A tyrosine on a loop of the target, a HAD hydrolase family protein from the Bacteroidota/Chlorobiota group, lies between the first and last helices of a 65-residue starting minibinder.

Target sequence: MKKTLTSRLKKIKLLVSDVDGVLTDGGAYYSDNGLHLKKFNIRDGMGMVLLRKAGYKLAIVTTEKTKLVELRAQRIGVDDLAQGIVSKVEAVEELMKKYSLTWEEVAFIGDDINDLPVLKKVGFAACPADGTVINRKAAHYVTEADGGHGCVREVCDLLLSLHYKGAAITELWLRK

Starting binder: MRPKELIKLYDPEEIKILVEAYRRYGDEDLESAYRFLEKKGANDELEVLFYLVRVYMRRERERRQ

This is the structural model for those sequences.
Amino acid sequence: MKKTLTSRLKKIKLLVSDVDGVLTDGGAYYSDNGLHLKKFNIRDGMGMVLLRKAGYKLAIVTTEKTKLVELRAQRIGVDDLAQGIVSKVEAVEELMKKYSLTWEEVAFIGDDINDLPVLKKVGFAACPADGTVINRKAAHYVTEADGGHGCVREVCDLLLSLHYKGAAITELWLRK
Amino acid sequence: MRPKELIKLYDPEEIKILVEAYRRYGDEDLESAYRFLEKKGANDELEVLFYLVRVYMRRERERRQ
């Protein structure tokens, strides 16, 4: 265990994010007709778009299956969306097979106990500031931002910091 | 680990240089900050570490306000 943060980050090719408690603050609005709303943070979206433009693969995995998440994934332009999954480890293993990746090349952001098995396997594990104690202890990085309040953006910026400085990040955004 | 804890794993002399870069340029002029850091001979991990320092310093400013 003598790996530096930078050495872990340099190996990453795929970022996988959970939805509830990571891209959202964990809030969901229900009625008798089911789930109506999720609130996403636009800064997370910008960070993910920049990361994709930088050549990273992006995936969202979630136990729920909703049109809301599908629309959000489409707007960001993620490479993969896995909804309705039971095992996040297995979902990530399928992505690893698809892209010929090792665990050391995968980053995962997860906030709760159902993410713990995958957090313990990935090369870079992150947890939001308001994630569970056990996940925060298992993660390599605990963001300063809470879920739904820019924690995904913070991880995106961390990865981008390897490659882009100031004005160069603006040039990345303008790239087609 | 949080950014504060991760920073403590690094050479205090490098952290001082990064803090000085942040104090001079903040988040507003990163290109000048990186030119300053390159002139000081900071290493390859500089970019990640400077990001951590910026996150920590921003959080401390917000906490004090």

This tyrosine, Tyr141, meets binder Pro3, Leu6 and Leu52, while the binder's fourth helix runs along the target's helical surface. All structures and binding outcomes here are model predictions, and none is measured. Each candidate mutates the best binder so far, called the template, and is compared with it.

## Candidate 1

Glu47Ser replaces a helix 4 glutamate that forms a salt bridge with target Lys165. Predicted affinity improves, and the candidate becomes the template. Ser47 only grazes target Ser161 and Lys165, but binder Asp44 gains a salt bridge with target Lys10. The smaller side chain may let this end of the helix settle more favorably.

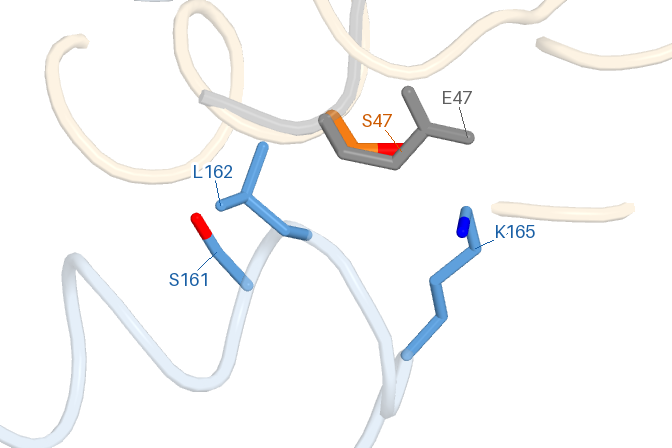
Glu47Ser with target Ser161, Leu162 and Lys165; close-ups show the old side chain in gray, the new in orange and target residues in blue. Throughout, dashed lines are the polar contacts of just the one model drawn; the text goes by what most predictions agree on, which may be fewer bonds.

## Candidate 2

Arg2Val/Leu9Met alters the binder's N-terminal region. Arg2 lies against target Ala129 and Val142, near the like-charged Arg136, and hydrogen-bonds to the backbone of Ala129 and Thr143. Leu9 rests on target Met1.

With both mutations in place, predicted binding falls sharply, and no reliable pose emerges. Valine cannot reproduce arginine's side-chain hydrogen bonds, a plausible cause, although neither mutation is isolated.

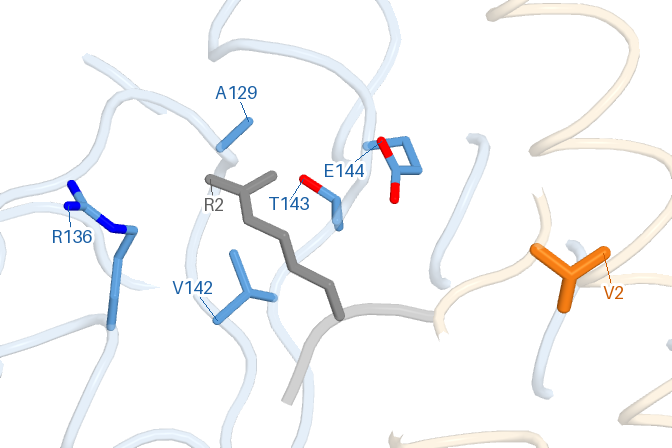
Arg2Val, overlaid on the template's pose, with target Ala129, Arg136, Val142, Thr143 and Glu144.

## Candidate 3

Leu9Tyr/Asp44Gln/Val55Tyr/Arg59His spans helices 1 and 4. Leu9 contacts target Met1, Asp44 pairs with target Lys10, and Val55 and Arg59 meet target Glu144, the arginine through a salt bridge and a backbone hydrogen bond.

The mutations presumably make the binder far inferior to the template, as the model cannot place it with confidence. Lost charge pairing and added aromatic bulk are both possible causes.

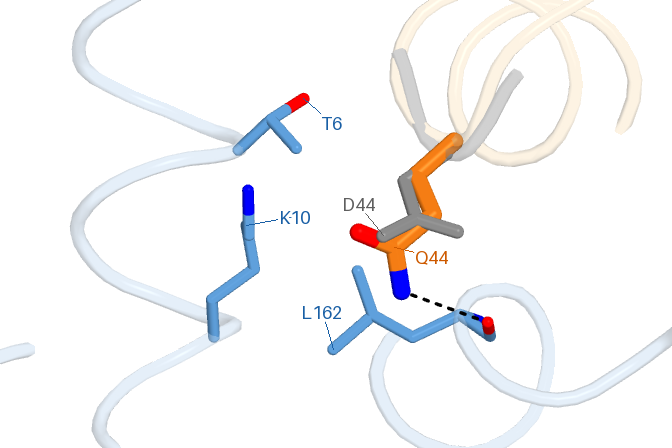
Asp44Gln with target Thr6, Lys10 and Leu162.

## Candidate 4

Asp11Leu/Leu52Lys changes a loop aspartate that brushes target Lys2 and a helix 4 leucine that leans on target Tyr141. Predicted affinity worsens greatly, and no dependable complex is obtained. Placing a charged lysine in a hydrophobic contact is the likelier problem, but Asp11Leu may contribute.

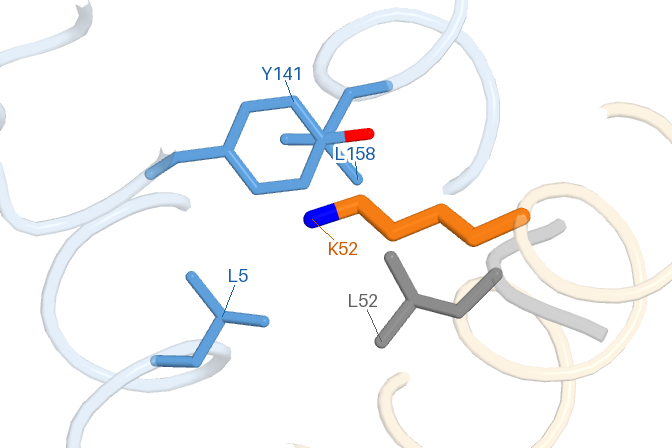
Leu52Lys, overlaid on the template's pose, with target Leu5, Tyr141 and Leu158.

## Candidate 5

In Leu9Glu/Glu31Lys/Ala42Met/Gln65Arg, the original Leu9 contacts target Met1 and Glu31 skims target Ala168. Ala42 and Gln65 have no persistent partner.

With these mutations, predicted binding rises, and all four pass into the template. Glu9 keeps the contact with target Met1, while Lys31 and Arg65 make no steady contact. Met42 reaches target Tyr164, as do binder Tyr34 and, through a backbone hydrogen bond, Asp44. Binder Ser47 bonds to the backbone of target Ser161. Some contacts disappear, including that of binder Tyr34 with target Lys165. The new cluster around Tyr164 may explain the gain, which cannot be assigned to one mutation.

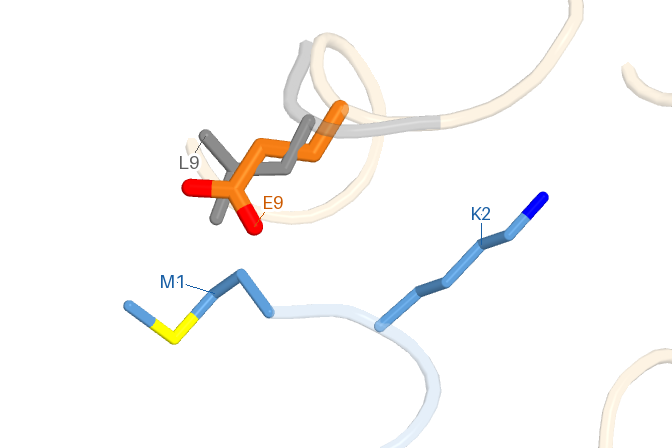
Leu9Glu with target Met1 and Lys2.

## Candidate 6

Arg2Asp/Glu9Gln/Glu14Tyr/Leu30Gln replaces residues touching target Val142 (Arg2), Met1 (Glu9) and Leu174 (Leu30), along with Glu14, which has no steady partner.

The candidate is predicted to bind far less well than the template. Asp2 only brushes target Val142 and Glu144, Gln9 bonds to the backbone of target Leu5, and Tyr14 and Gln30 hold no contact. Binder Met1 loses its backbone bond to target His140, and binder Leu52 leaves target Tyr141. Weaker packing probably outweighs any relief from removing a positive charge near target Arg136.

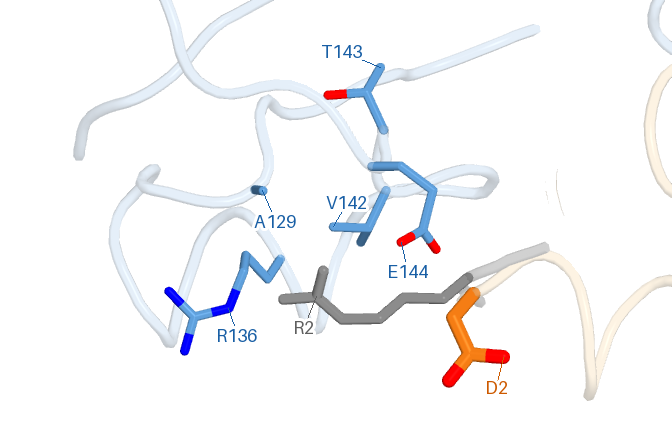
Arg2Asp with target Ala129, Arg136, Val142, Thr143 and Glu144.

## Candidate 7

Tyr10Asp/Glu38Phe/Ser47Met/Arg59Tyr alters two marginal contacts, Tyr10 with target Lys2 and Glu38 with target Tyr164. It also removes Ser47, which engages target Ser161 and Tyr164, and Arg59, which pairs with target Glu144.

Predicted affinity drops steeply, leaving no trustworthy pose. Methionine cannot supply serine's hydroxyl and may crowd the interface, but the individual effects are unresolved.

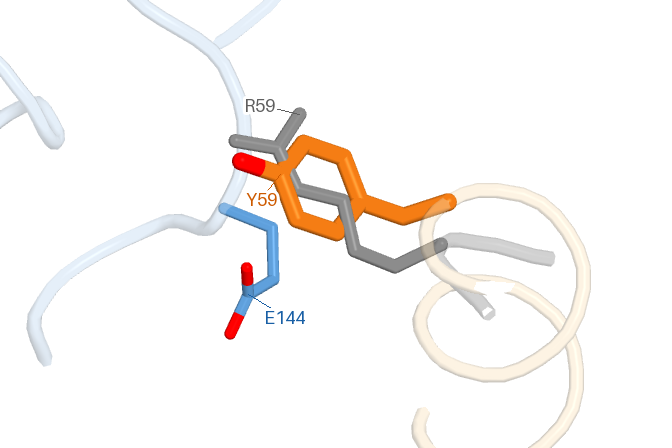
Arg59Tyr, overlaid on the template's pose, with target Glu144.

## Candidate 8

Tyr10Phe/Leu18Ala removes the hydroxyl from a loop residue that grazes target Lys2 and shortens a helix 2 residue with no steady target contact.

With this pair in place, predicted binding rises substantially, and both mutations join the template. Phe10 lightly touches target Thr6, and Ala18 stays out of contact. Salt bridges appear between binder Arg2 and target Glu144 and between binder Glu9 and target Lys2, while binder Tyr51 loses its packing against target Glu154. The mutated residues' own contacts do not explain the gain, so an indirect adjustment of the binder's fold or seating is plausible.

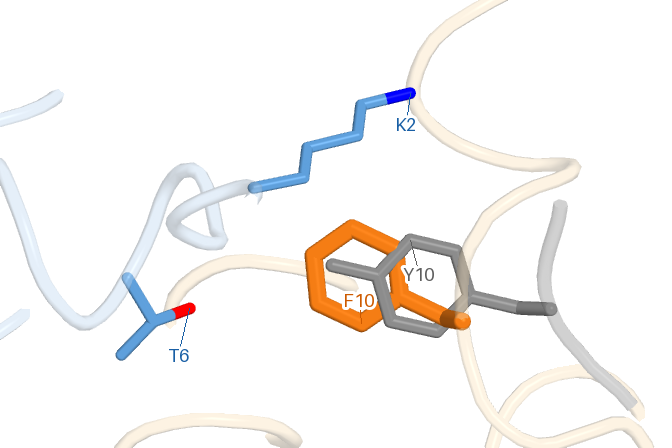
Tyr10Phe with target Lys2 and Thr6.

## Candidate 9

Glu9Phe/Asp11Asn/Lys31Glu/Glu45Lys changes four charged residues. In the current template, Glu9 pairs with target Lys2, Lys31 pairs with target Glu171, and Glu45 hydrogen-bonds to target Thr6. Asp11 has no steady partner.

The binder is expected to be inferior to the template. Phe9, Asn11 and Glu31 make no lasting contact, and Lys45 only skims target Thr6. Binder Met42 moves from target Tyr164 to Lys165, and binder Asp44 loses its backbone bond to Tyr164. The charge reversals may be responsible, though neither is tested alone.

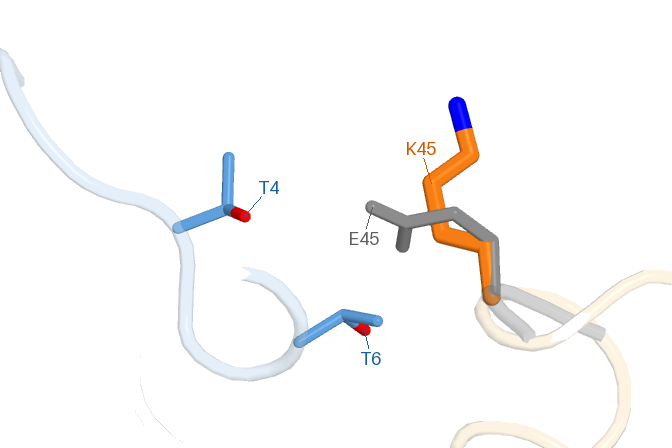
Glu45Lys with target Thr4 and Thr6.

## Candidate 10

Asp27Phe replaces a loop aspartate in glancing contact with target Lys176. Predicted affinity is essentially maintained, and the template is unchanged. Phe27 finds no steady partner, which suggests that this peripheral position contributes little with either side chain.

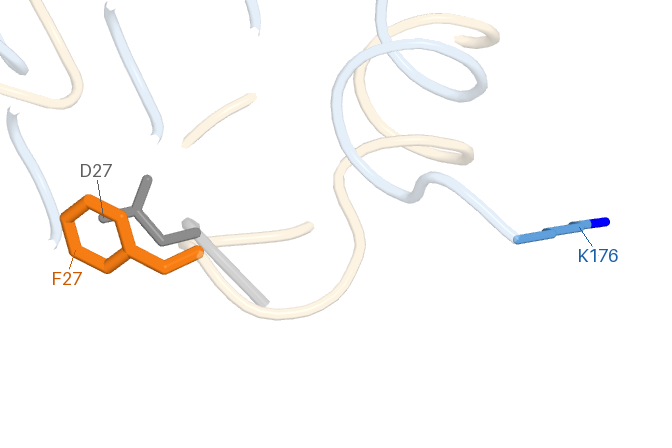
Asp27Phe with target Lys176.

## Candidate 11

Phe10Ile/Lys31Arg exchanges a ring that brushes target Thr6 and a lysine that pairs with target Glu171. With these substitutions, predicted binding falls. Arg31 preserves the salt bridge, but Ile10 has no steady contact, and binder Val48 separates from target Leu5. The ring at position 10 may help support the neighboring hydrophobic interface, although an effect of Arg31 cannot be excluded.

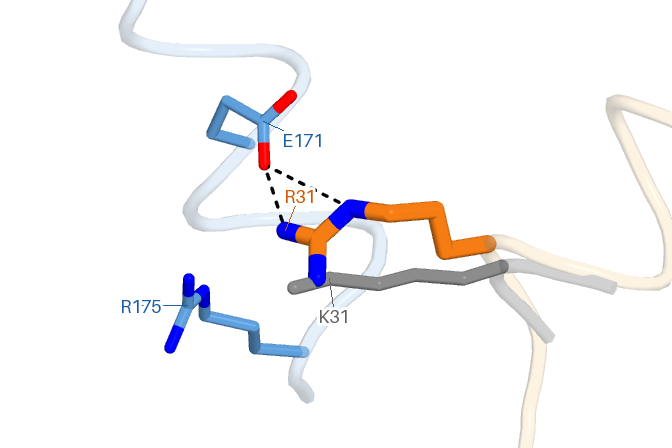
Lys31Arg with target Glu171 and Arg175.

## Candidate 12

Tyr51His alters a helix 4 residue that lies across target Asp157, Leu158 and Ser161 and hydrogen-bonds to the backbone of target Glu154.

This mutation presumably makes the binder weaker than the template. His51 keeps the packing but loses the hydrogen bond. Binder Tyr34 also leaves target Leu174, and binder Leu52 leaves target Tyr141. Histidine is probably too short to reach the backbone as the tyrosine hydroxyl does.

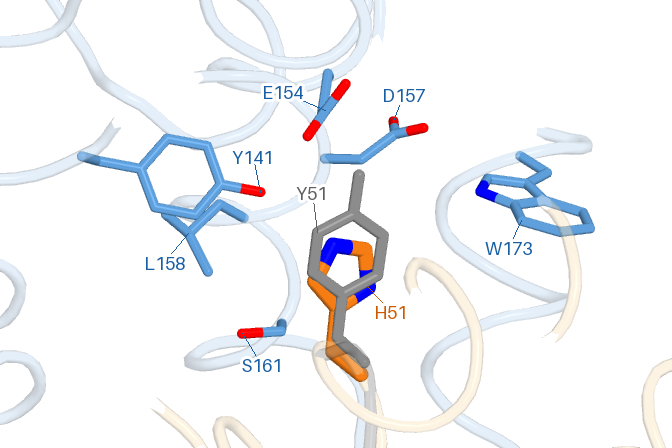
Tyr51His with target Tyr141, Glu154, Asp157, Leu158, Ser161 and Trp173.

## Candidate 13

Glu9Leu restores the starting residue in place of a glutamate paired with target Lys2. Predicted affinity is about the same, and the template keeps Glu9. Leu9 makes no steady contact, so the salt bridge appears dispensable, perhaps because water competes well for charges at the interface edge.

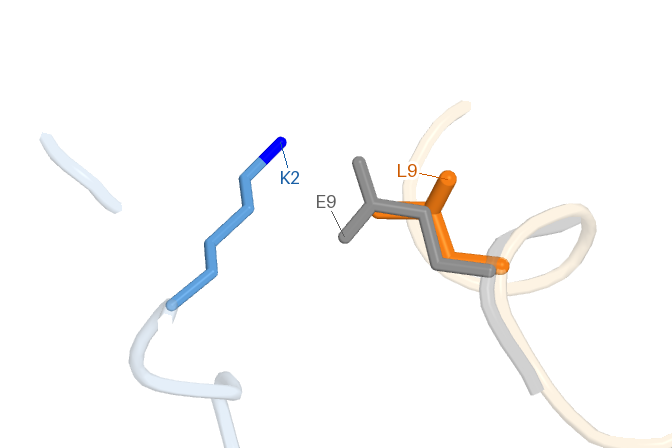
Glu9Leu with target Lys2.

## Candidate 14

Arg2Phe removes an arginine that rests on target Val142, near Arg136, and forms a salt bridge with target Glu144.

With phenylalanine in place, predicted binding falls sharply. The pose shifts, and Phe2 has no stable partner. Binder Met1 loses its backbone bond to target Val142, and binder Pro3 leaves target Tyr141 and Glu144. New contacts, including binder Tyr34 with target Lys165 and Gly166, do not compensate. This single mutation suggests that arginine's reach and polar tip hold the binder's N-terminus against the target loop.

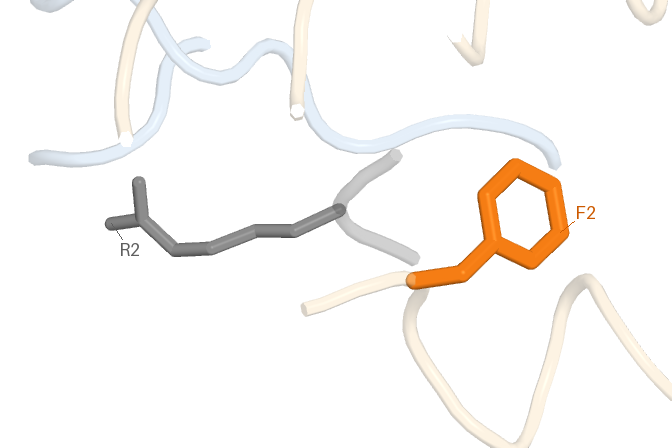
Arg2Phe, with the template overlaid on the candidate's pose and no target residues drawn.

## Candidate 15

Arg2Asp/Pro3Thr/Lys31Glu/Asp44Ser changes the residues paired with target Glu144 (Arg2), Glu171 (Lys31) and Lys10 (Asp44). Asp44 also engages target Leu162 and Tyr164, and Pro3 lies against target Tyr141 and Glu144.

The candidate is predicted to be inferior to the template. Thr3 retains proline's contacts and adds a hydrogen bond to target Glu144, but Asp2, Glu31 and Ser44 touch the target only faintly. Binder Met42 and Ser47 both leave target Tyr164. The combined loss of charge pairing and packing is the likely cause.

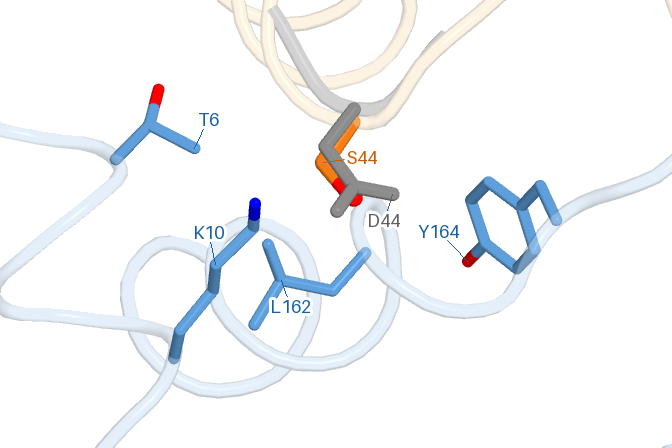
Asp44Ser with target Thr6, Lys10, Leu162 and Tyr164.

## Candidate 16

Arg59Tyr, now on its own, replaces an arginine that meets target Glu144 through packing, a salt bridge and a backbone hydrogen bond. Predicted affinity holds roughly level, and the template keeps Arg59. Tyr59 lies against target Glu144 and Ala145, and binder Leu6 gains contact with target Leu5. Packing may offset the lost polar bonds, so this mutation alone is unlikely to explain candidate 7.

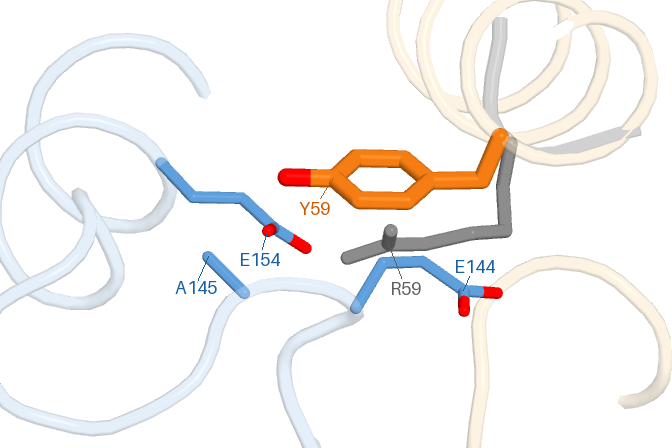
Arg59Tyr with target Glu144, Ala145 and Glu154.

## Candidate 17

Pro3His/Tyr51Glu replaces the proline against target Tyr141 and Glu144 and the tyrosine that bonds to the backbone of target Glu154.

With both present, predicted binding falls greatly. His3 hydrogen-bonds to target Tyr141, Glu144 and Glu154, but binder Met1 loses its bond to target Val142, and binder Arg2 its salt bridge with Glu144. Glu51 lacks the tyrosine's backbone bond and puts a negative charge beside target Asp157. Repulsion there and a displaced N-terminus may both contribute.

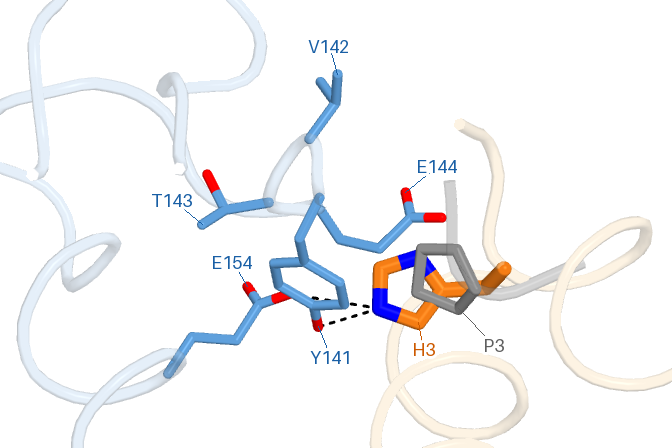
Pro3His with target Tyr141, Val142, Thr143, Glu144 and Glu154.

## Final design and target preferences

The best design is candidate 8, which carries Leu9Glu/Tyr10Phe/Leu18Ala/Glu31Lys/Ala42Met/Glu47Ser/Gln65Arg. It is predicted to bind far better than the starting binder, with a confidently modelled interface.

Final binder: MRPKELIKEFDPEEIKIAVEAYRRYGDEDLKSAYRFLEKKGMNDELSVLFYLVRVYMRRERERRR

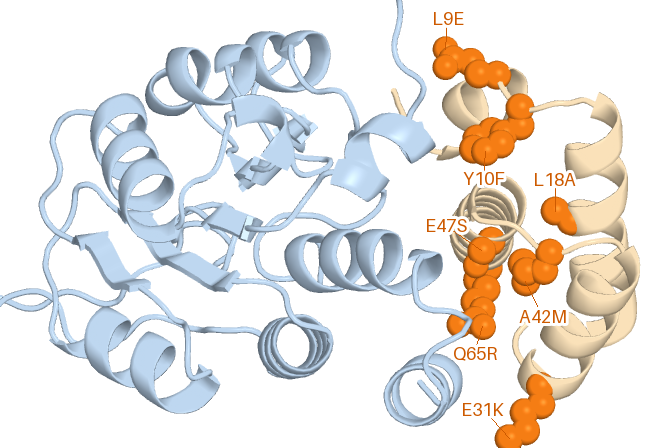
The final complex, with the target in pale blue, the binder in pale orange and side chains that differ from the start as orange spheres.

Single mutations give the clearest guidance. The predictions favor arginine at binder position 2, against target Val142 and Glu144, and tyrosine at 51, reaching the backbone of target Glu154. They prefer a small serine to glutamate at 47, beside target Ser161.

Evidence from combined mutations and modelled contacts is less direct. It favors nonpolar binder residues at 3, 6, 48 and 52 over the patch that includes target Leu5, Tyr141 and Leu162, and phenylalanine at 10. It also supports binder Tyr34, Met42 and Asp44 around target Tyr164, with charge pairing from Asp44 to target Lys10 and from Lys31 to target Glu171.

Binder positions 9, 27 and 59 each tolerate the hydrophobic or aromatic replacement tested alone, so not every salt bridge is needed. The predictions disfavor replacing Arg2 or shortening Tyr51 and, more tentatively, placing a charge at 52 or an acid facing target Asp157 or Glu171.